# Side-chain substitutions in a minibinder against heat shock protein 15

The surface considered here, on heat shock protein 15 from Pseudomonadota, is formed by helices and neighbouring loops. It mixes small nonpolar side chains with charged ones, more of them basic than acidic. The binder is a helical miniprotein of 89 residues.

Target sequence: MANNSKELVELRLDKWLWASRFFKTRAMAVEAISGGKVHLNGVRVKPARVVRCDDELNITRGVERFHVTVKGLNDKRRPAKEAVLLYEETEESIKIREDAKELNRLQSANIKLPTQKPNKRDRRLMDRFKGRSD

Starting binder sequence: SEEERIIYELLESNIRLRAEGERLLEQGDVEGARAKAEEMAANHKAAVAAQIAALAKYPDYDEELDERLNEPNDRMMKDLDELEERIAQ

Here is the predicted structure of the unmutated complex.
Amino acid sequence: MANNSKELVELRLDKWLWASRFFKTRAMAVEAISGGKVHLNGVRVKPARVVRCDDELNITRGVERFHVTVKGLNDKRRPAKEAVLLYEETEESIKIREDAKELNRLQSANIKLPTQKPNKRDRRLMDRFKGRSD
Amino acid sequence: SEEERIIYELLESNIRLRAEGERLLEQGDVEGARAKAEEMAANHKAAVAAQIAALAKYPDYDEELDERLNEPNDRMMKDLDELEERIAQ
Repeated sequence: MANNSKELVELRLDKWLWASRFFKTRAMAVEAISGGKVHLNGVRVKPARVVRCDDELNITRGVERFHVTVKGLNDKRRPAKEAVLLYEETEESIKIREDAKELNRLQSANIKLPTQKPNKRDRRLMDRFKGRSD
Repeated sequence: SEEERIIYELLESNIRLRAEGERLLEQGDVEGARAKAEEMAANHKAAVAAQIAALAKYPDYDEELDERLNEPNDRMMKDLDELEERIAQ
């Protein structure tokens, strides 16, 4: 019956992702979960699914992928220094994410060569490369 | 706003679709009820997109608007989940 949140045991996944600053809004978190961009303990779940400490999340946000363990629960969206305490990302996840980000930057630079506009066929090829840039 | 109006119109449609889906289940028409759930899912997806668009109009995050629009979208998600659970029985 407590009406304060400092003793949370579980929290909706969409709200946790928003509070942890993986997504700017809850609606974006809902869209990502429903679109299969977030897996809880290896499986797709609905946005209302609750998370608990020690759950593992795989989060895809654009070209970035994060593998994190839930370390805390908070139903408030706090500044980034506080929000980062809600999870722990592995060093391997960090490196893979940074390598994927660099690959995508190089591919986007090739697409943005200043003197040419891609035609329809080139766009299809570029879309396929983006799908493989993880 | 126009996005907020759209979201509430989609909620009203889903309330009606849920009632129709439950009626079809009572008649033994599981396929018909599944079709209603599919329409409800499409409406919920559209409502989520409308909420995202509404928030994108402002350069700074509007937490109050986001929380206000979460309510109808959460209701639509709950109603869809409940009908789908009924269909699976």

On the target, D14, R26, A27, M28, V30 and E31 lie in helices, while R12, T25, K46, P47 and A48 lie in loops. Each round makes a substitution in the binder and compares the variant with the parent sequence, meaning the best design up to that point. All structures and outcomes are computed predictions, and none has been tested experimentally.

## 1. I52->W

The substitution I52->W, in helix 2 of the binder, ranks lower than the starting design and is not kept. Neither sequence can be placed on the target with confidence, so there are no dependable contacts to explain the effect of the bulkier side chain.

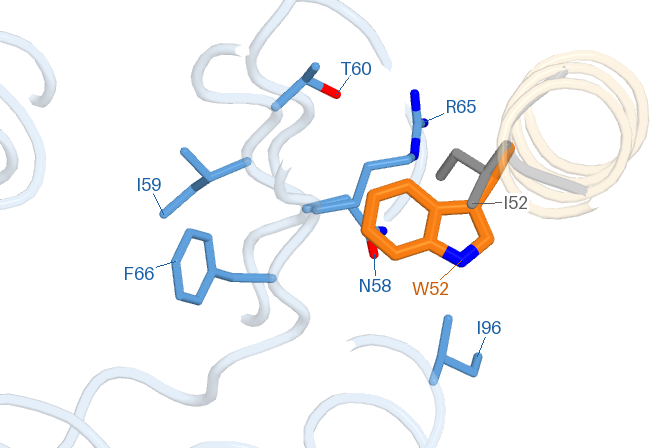
I52->W with the old binder laid onto the new pose, showing the old side chain in gray, the new one in orange and target N58, I59, T60, R65, F66 and I96 in blue. These views use one predicted model apiece and draw its polar contacts as dashes; some don't hold up in repeat predictions, and the text doesn't count them.

## 2. M77->I

In helix 3, M77->I is predicted to boost binding. The binder, previously without a reliable placement, now sets I77 against target R12, V30, P47 and A48. A compact, branched, nonpolar side chain plausibly fits this patch better than long, flexible methionine. The variant becomes the parent sequence.

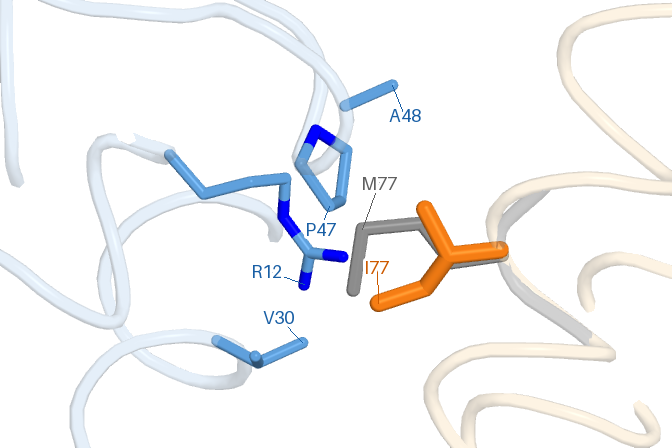
M77->I with target R12, V30, P47 and A48, the old binder laid onto the new pose.

## 3. A46->R

A46->R, in helix 2, is expected to help, and it is carried forward with I77. The alanine only grazes target F129, and the arginine has no lasting contact with the target, so the contacts do not explain the gain.

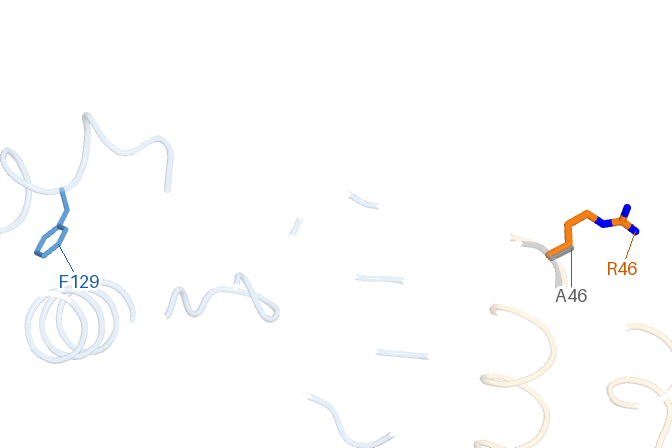
A46->R shown with target F129.

## 4. D74->K

Reversing a charge in helix 3 with D74->K is predicted to diminish binding sharply. Binder D74 forms salt bridges with target R12 and R26, although it also lies near the like charge of target D14. With lysine, the binder's placement becomes uncertain. Repulsion from the arginines probably outweighs any attraction to D14, and the aspartate stays.

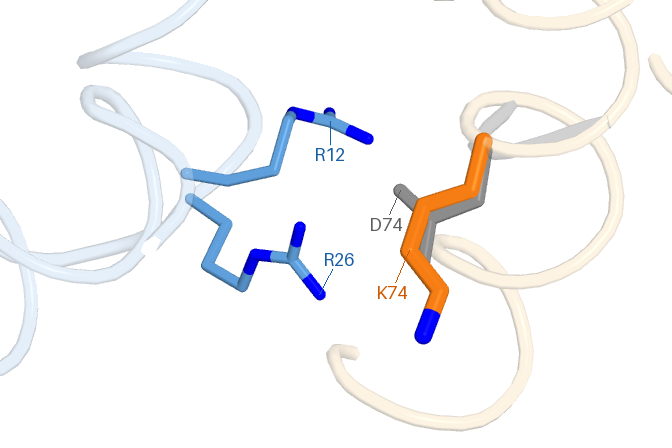
D74->K with target R12 and R26, the variant laid onto the parent's pose.

## 5. I77->M

The reversion I77->M ranks far lower than the parent sequence. Isoleucine contacts target R12, V30, P47 and A48, whereas methionine keeps only P47 and A48. The binder also shifts, and its D81 trades contact with target A48 for a salt bridge to target K46. That new pairing apparently cannot make up for the lost packing, and I77 is retained.

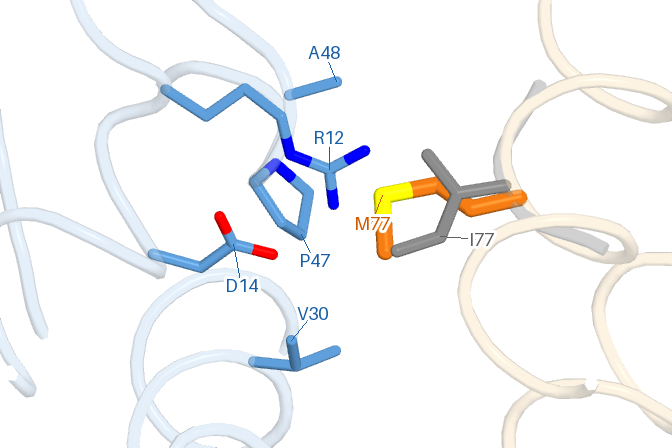
I77->M with target R12, D14, V30, P47 and A48, the old binder laid onto the new pose.

## 6. N70->D

N70->D, in helix 3, is expected to hurt considerably. The asparagine rests against target R26, so an acid might seem a natural replacement, yet the variant has no well-defined position on the target. The neutral amide may be needed, or another charge may be poorly tolerated between binder D66 and D74. The parent sequence keeps N70.

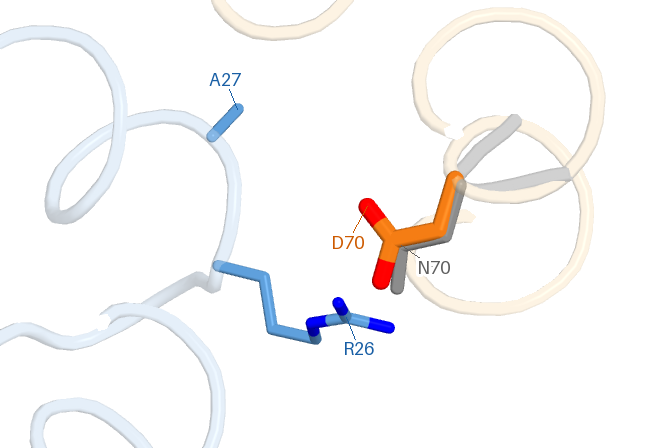
N70->D with target R26 and A27, the variant laid onto the parent's pose.

## 7. I52->V

A large loss of binding is predicted for I52->V, and it is discarded. In the current parent sequence, I52 lies against A27, M28 and E31 on a target helix, but the valine variant cannot be placed reliably. Valine keeps the branching and lacks one carbon, which suggests that the full reach of isoleucine matters here.

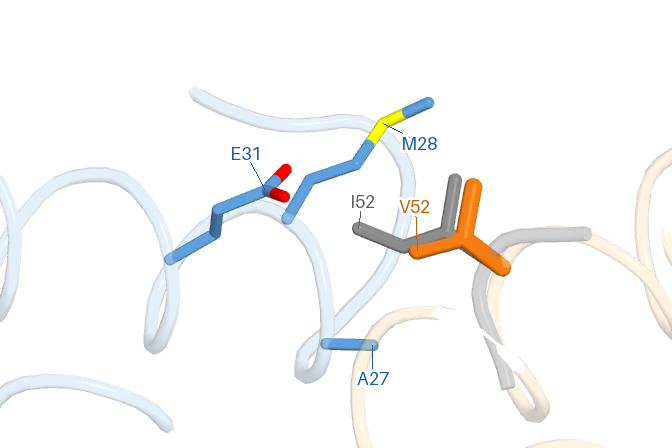
I52->V shown with target A27, M28 and E31.

## 8. Q51->N

Shortening an amide side chain in helix 2 with Q51->N gives a design that ranks lower. Both residues contact target A27, so the contacts offer no clear explanation. Glutamine may simply meet that alanine at a more comfortable distance, and it remains in the parent sequence.

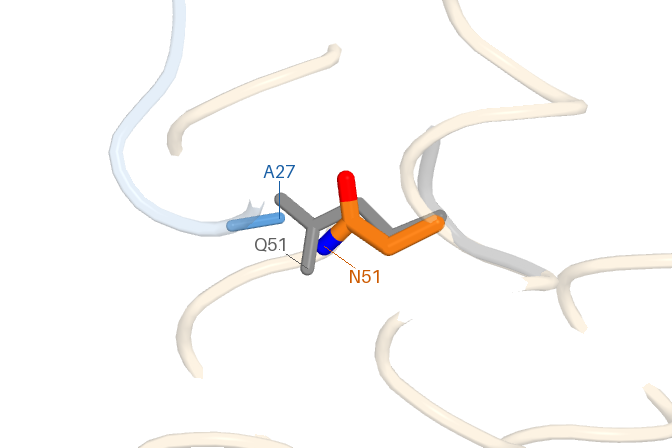
Q51->N with target A27, the old binder laid onto the new pose.

## 9. E84->S

Near the end of helix 3, E84->S is predicted to diminish binding greatly. The glutamate lies along target K46 and forms a salt bridge with it, while the serine variant yields no dependable complex. Serine is short and uncharged, so loss of that pairing is the likely cause. E84 is kept.

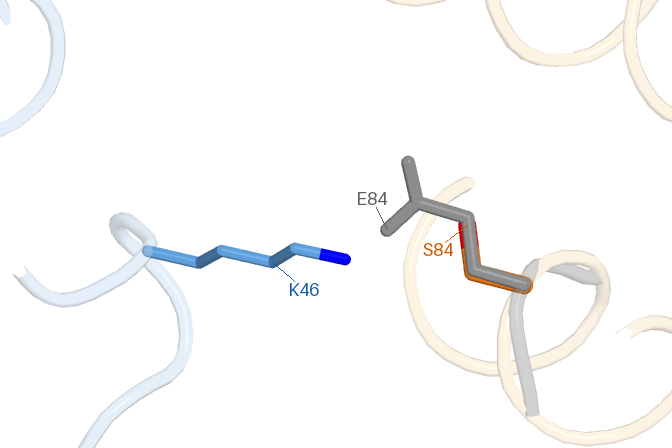
E84->S with target K46, the variant laid onto the parent's pose.

## 10. I52->L

I52->L ranks far lower and is set aside. The packing of isoleucine against target A27, M28 and E31 gives way to an uncertain arrangement of the chains. Leucine has the same size and similar hydrophobicity but branches one carbon farther from the backbone, so this position appears sensitive to shape.

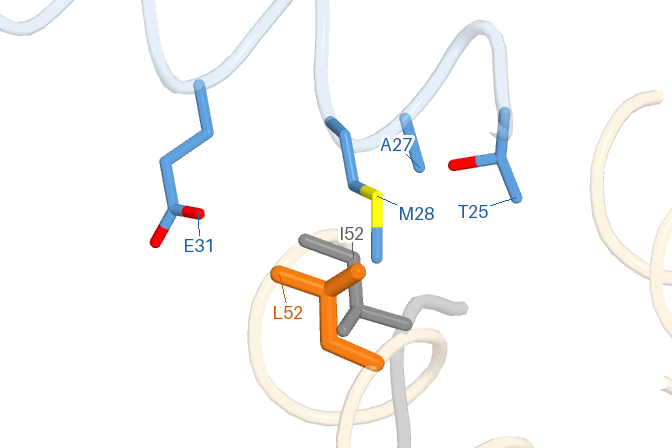
I52->L shown with target T25, A27, M28 and E31.

## 11. D81->E

Lengthening an acidic side chain in helix 3 with D81->E is expected to hurt badly. The aspartate sits against target A48, and with glutamate the binder is no longer confidently located. Because the charge is unchanged, the extra methylene may be hard to accommodate beside the target loop. D81 stays.

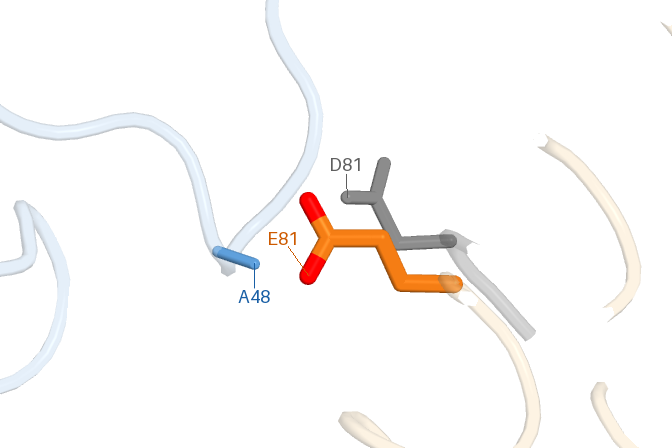
D81->E shown with target A48.

## 12. D66->S

Predicted binding diminishes steeply with D66->S, early in helix 3. The aspartate contacts target T25, whereas the serine variant has no trustworthy placement. T25 immediately precedes a target helix, and carboxylates often interact well with the amino ends of helices, so the charge may matter here. The parent sequence is unchanged.

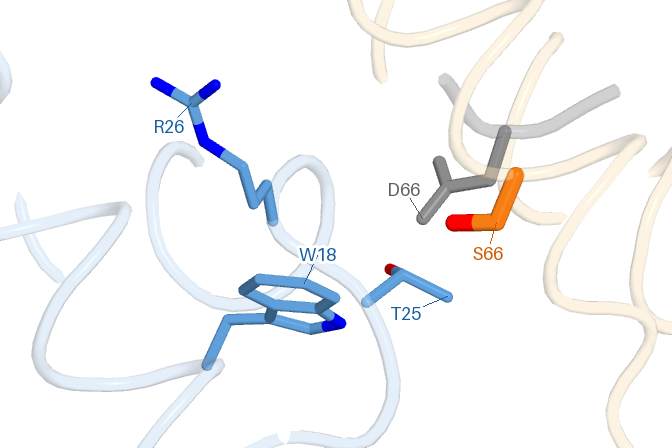
D66->S shown with target W18, T25 and R26.

## 13. Q51->F

With Q51->F, the design ranks far lower. Glutamine touches target A27, but no secure arrangement emerges for phenylalanine. A rigid aromatic ring may crowd the helices where they meet. Together with the milder loss for asparagine, this suggests a preference for the length and flexibility of glutamine, which is retained.

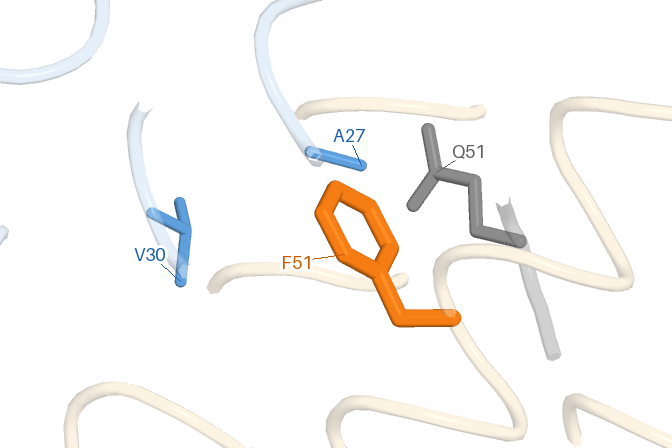
Q51->F shown with target A27 and V30.

## 14. E84->H

E84->H is expected to hurt severely and is dropped. It removes the carboxylate that pairs with target K46 and leaves the binder's position in doubt. Histidine is larger than serine but likewise offers no negative charge, which supports the inference that polarity alone is insufficient opposite this lysine.

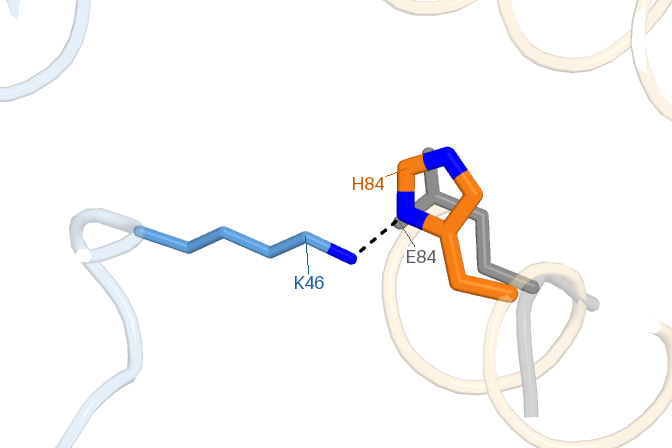
E84->H shown with target K46.

## 15. L55->A

L55->A, in helix 2, is predicted to boost binding. Leucine contacts target T25, while alanine has no persistent target partner, and binder Y61 also loses its contact with T25. Lost contacts do not themselves explain a gain, although the smaller side chain may relieve crowding near the target loop. A55 joins R46 and I77 in the parent sequence.

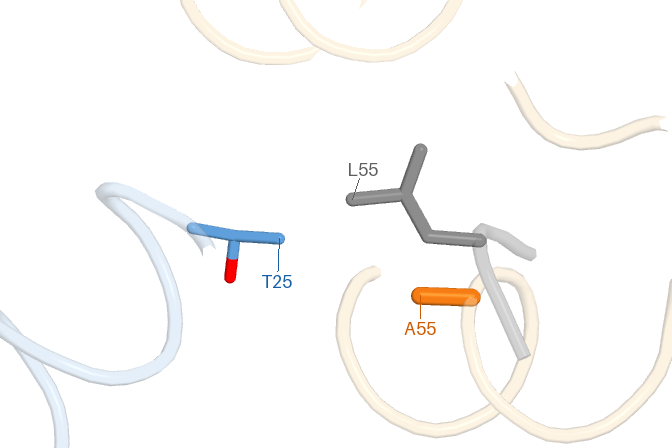
L55->A shown with target T25.

## 16. I52->M

Against the updated parent sequence, I52->M ranks far lower. Methionine reaches target A27, M28 and E31 just as isoleucine does, so the identity of the partners does not account for the drop. A flexible, unbranched chain may fit them less snugly, consistent with the shape preference inferred from valine and leucine. I52 is kept.

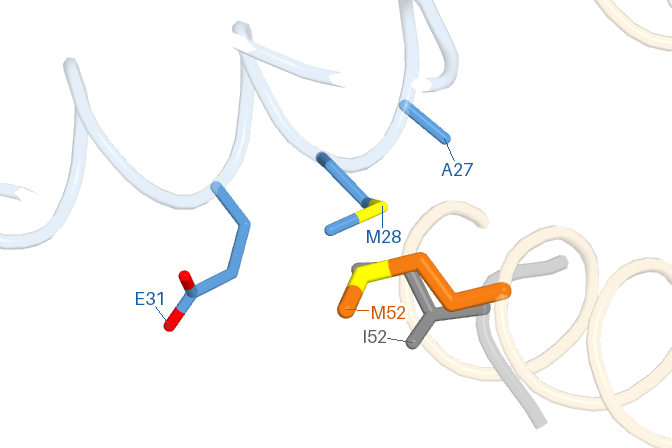
I52->M shown with target A27, M28 and E31.

## 17. D66->I

D66->I is predicted to diminish binding by a wide margin. Aspartate lies against target T25, and with isoleucine the complex cannot be modelled confidently. Since neither a small polar residue nor a nonpolar one can stand in for it, the carboxylate itself probably contributes. D66 remains.

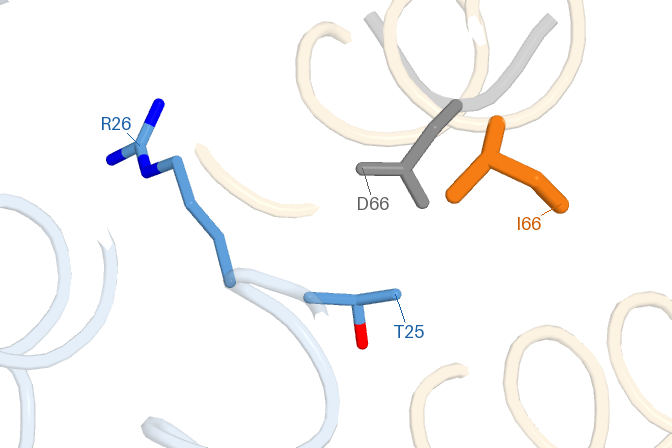
D66->I with target T25 and R26, the variant laid onto the parent's pose.

## 18. I77->V

I77->V ranks about level with the parent sequence. In this background isoleucine contacts target R12, P47 and A48, and valine preserves them all. The extra carbon seems dispensable here, unlike at binder position 52, provided the side chain stays nonpolar and branched at the beta carbon. With no clear gain, the parent sequence keeps I77.

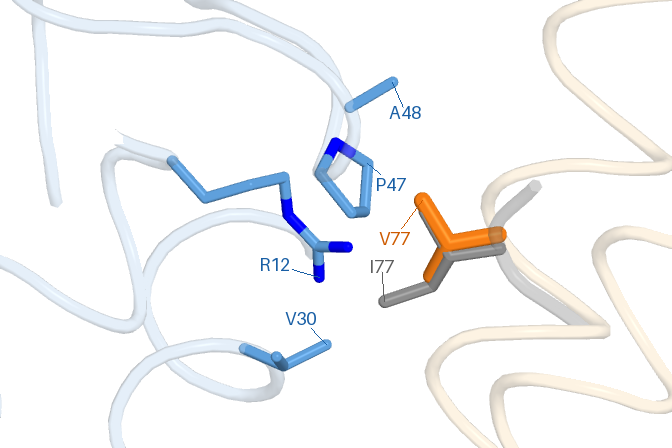
I77->V shown with target R12, V30, P47 and A48.

## 19. I77->T

I77->T is expected to hurt greatly and is not adopted. Where isoleucine nestles against target R12, P47 and A48, threonine only brushes R12 and A48, and binder D81 loses its contact with target A48 as well. Threonine resembles valine in shape but has a hydroxyl in place of a methyl group, so polarity is the likely problem.

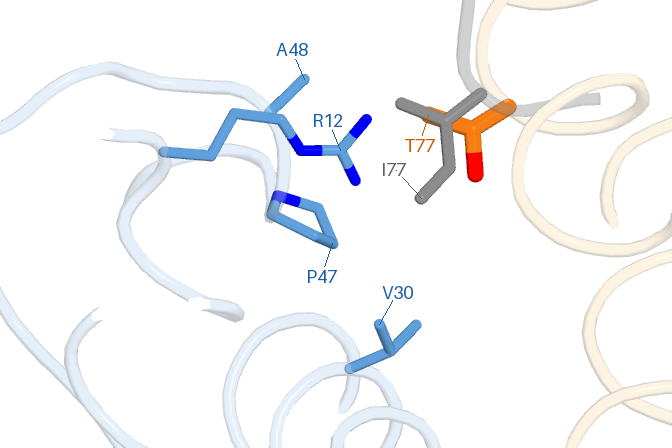
I77->T shown with target R12, V30, P47 and A48.

## The final design and what the target favors

The best design carries A46->R + L55->A + M77->I. It ranks far higher than the starting design, and its interface is predicted with confidence.

Final binder sequence: SEEERIIYELLESNIRLRAEGERLLEQGDVEGARAKAEEMAANHKRAVAAQIAAAAKYPDYDEELDERLNEPNDRMIKDLDELEERIAQ

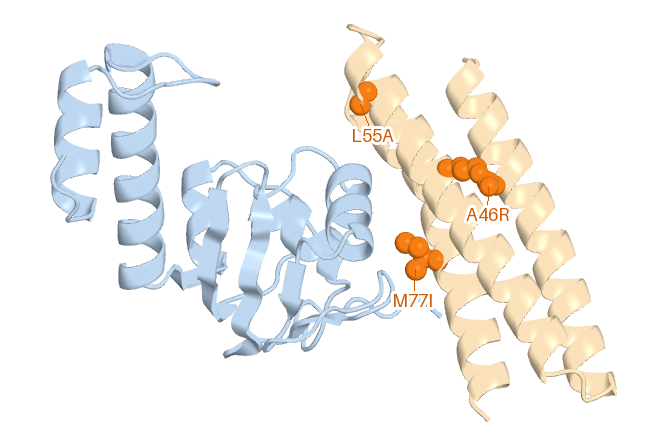
The whole final complex, with the target in pale blue, the binder in pale orange and the side chains that differ from the start as orange spheres.

The predictions favor closely fitted nonpolar side chains on binder helices 2 and 3. Position 52, facing target A27, M28 and E31, prefers isoleucine to valine, leucine or methionine. Position 77, facing target R12, P47 and A48, accepts isoleucine or valine but fares poorly with methionine or threonine. Binder V48 also contacts target A27, V30 and E31, although no round tests it.

Around these contacts, the predictions favor acids opposite the target's basic residues: binder D74 against target R12 and R26, and binder E84 against target K46. They also favor keeping binder D66 beside target T25, binder D81 beside target A48, and the neutral amides of binder Q51 and N70 beside target A27 and R26, respectively. Alanine at binder position 55 and arginine at 46 are expected to help without steady target contacts of their own.

The changes to avoid, on this computed evidence, are removing or reversing the negative charge at binder positions 66, 74 and 84, adding one at 70, lengthening the acid at 81, and placing a shorter amide or an aromatic ring at 51. Side-chain length and branching appear to matter enough on this surface that even a conservative substitution can carry a large predicted cost.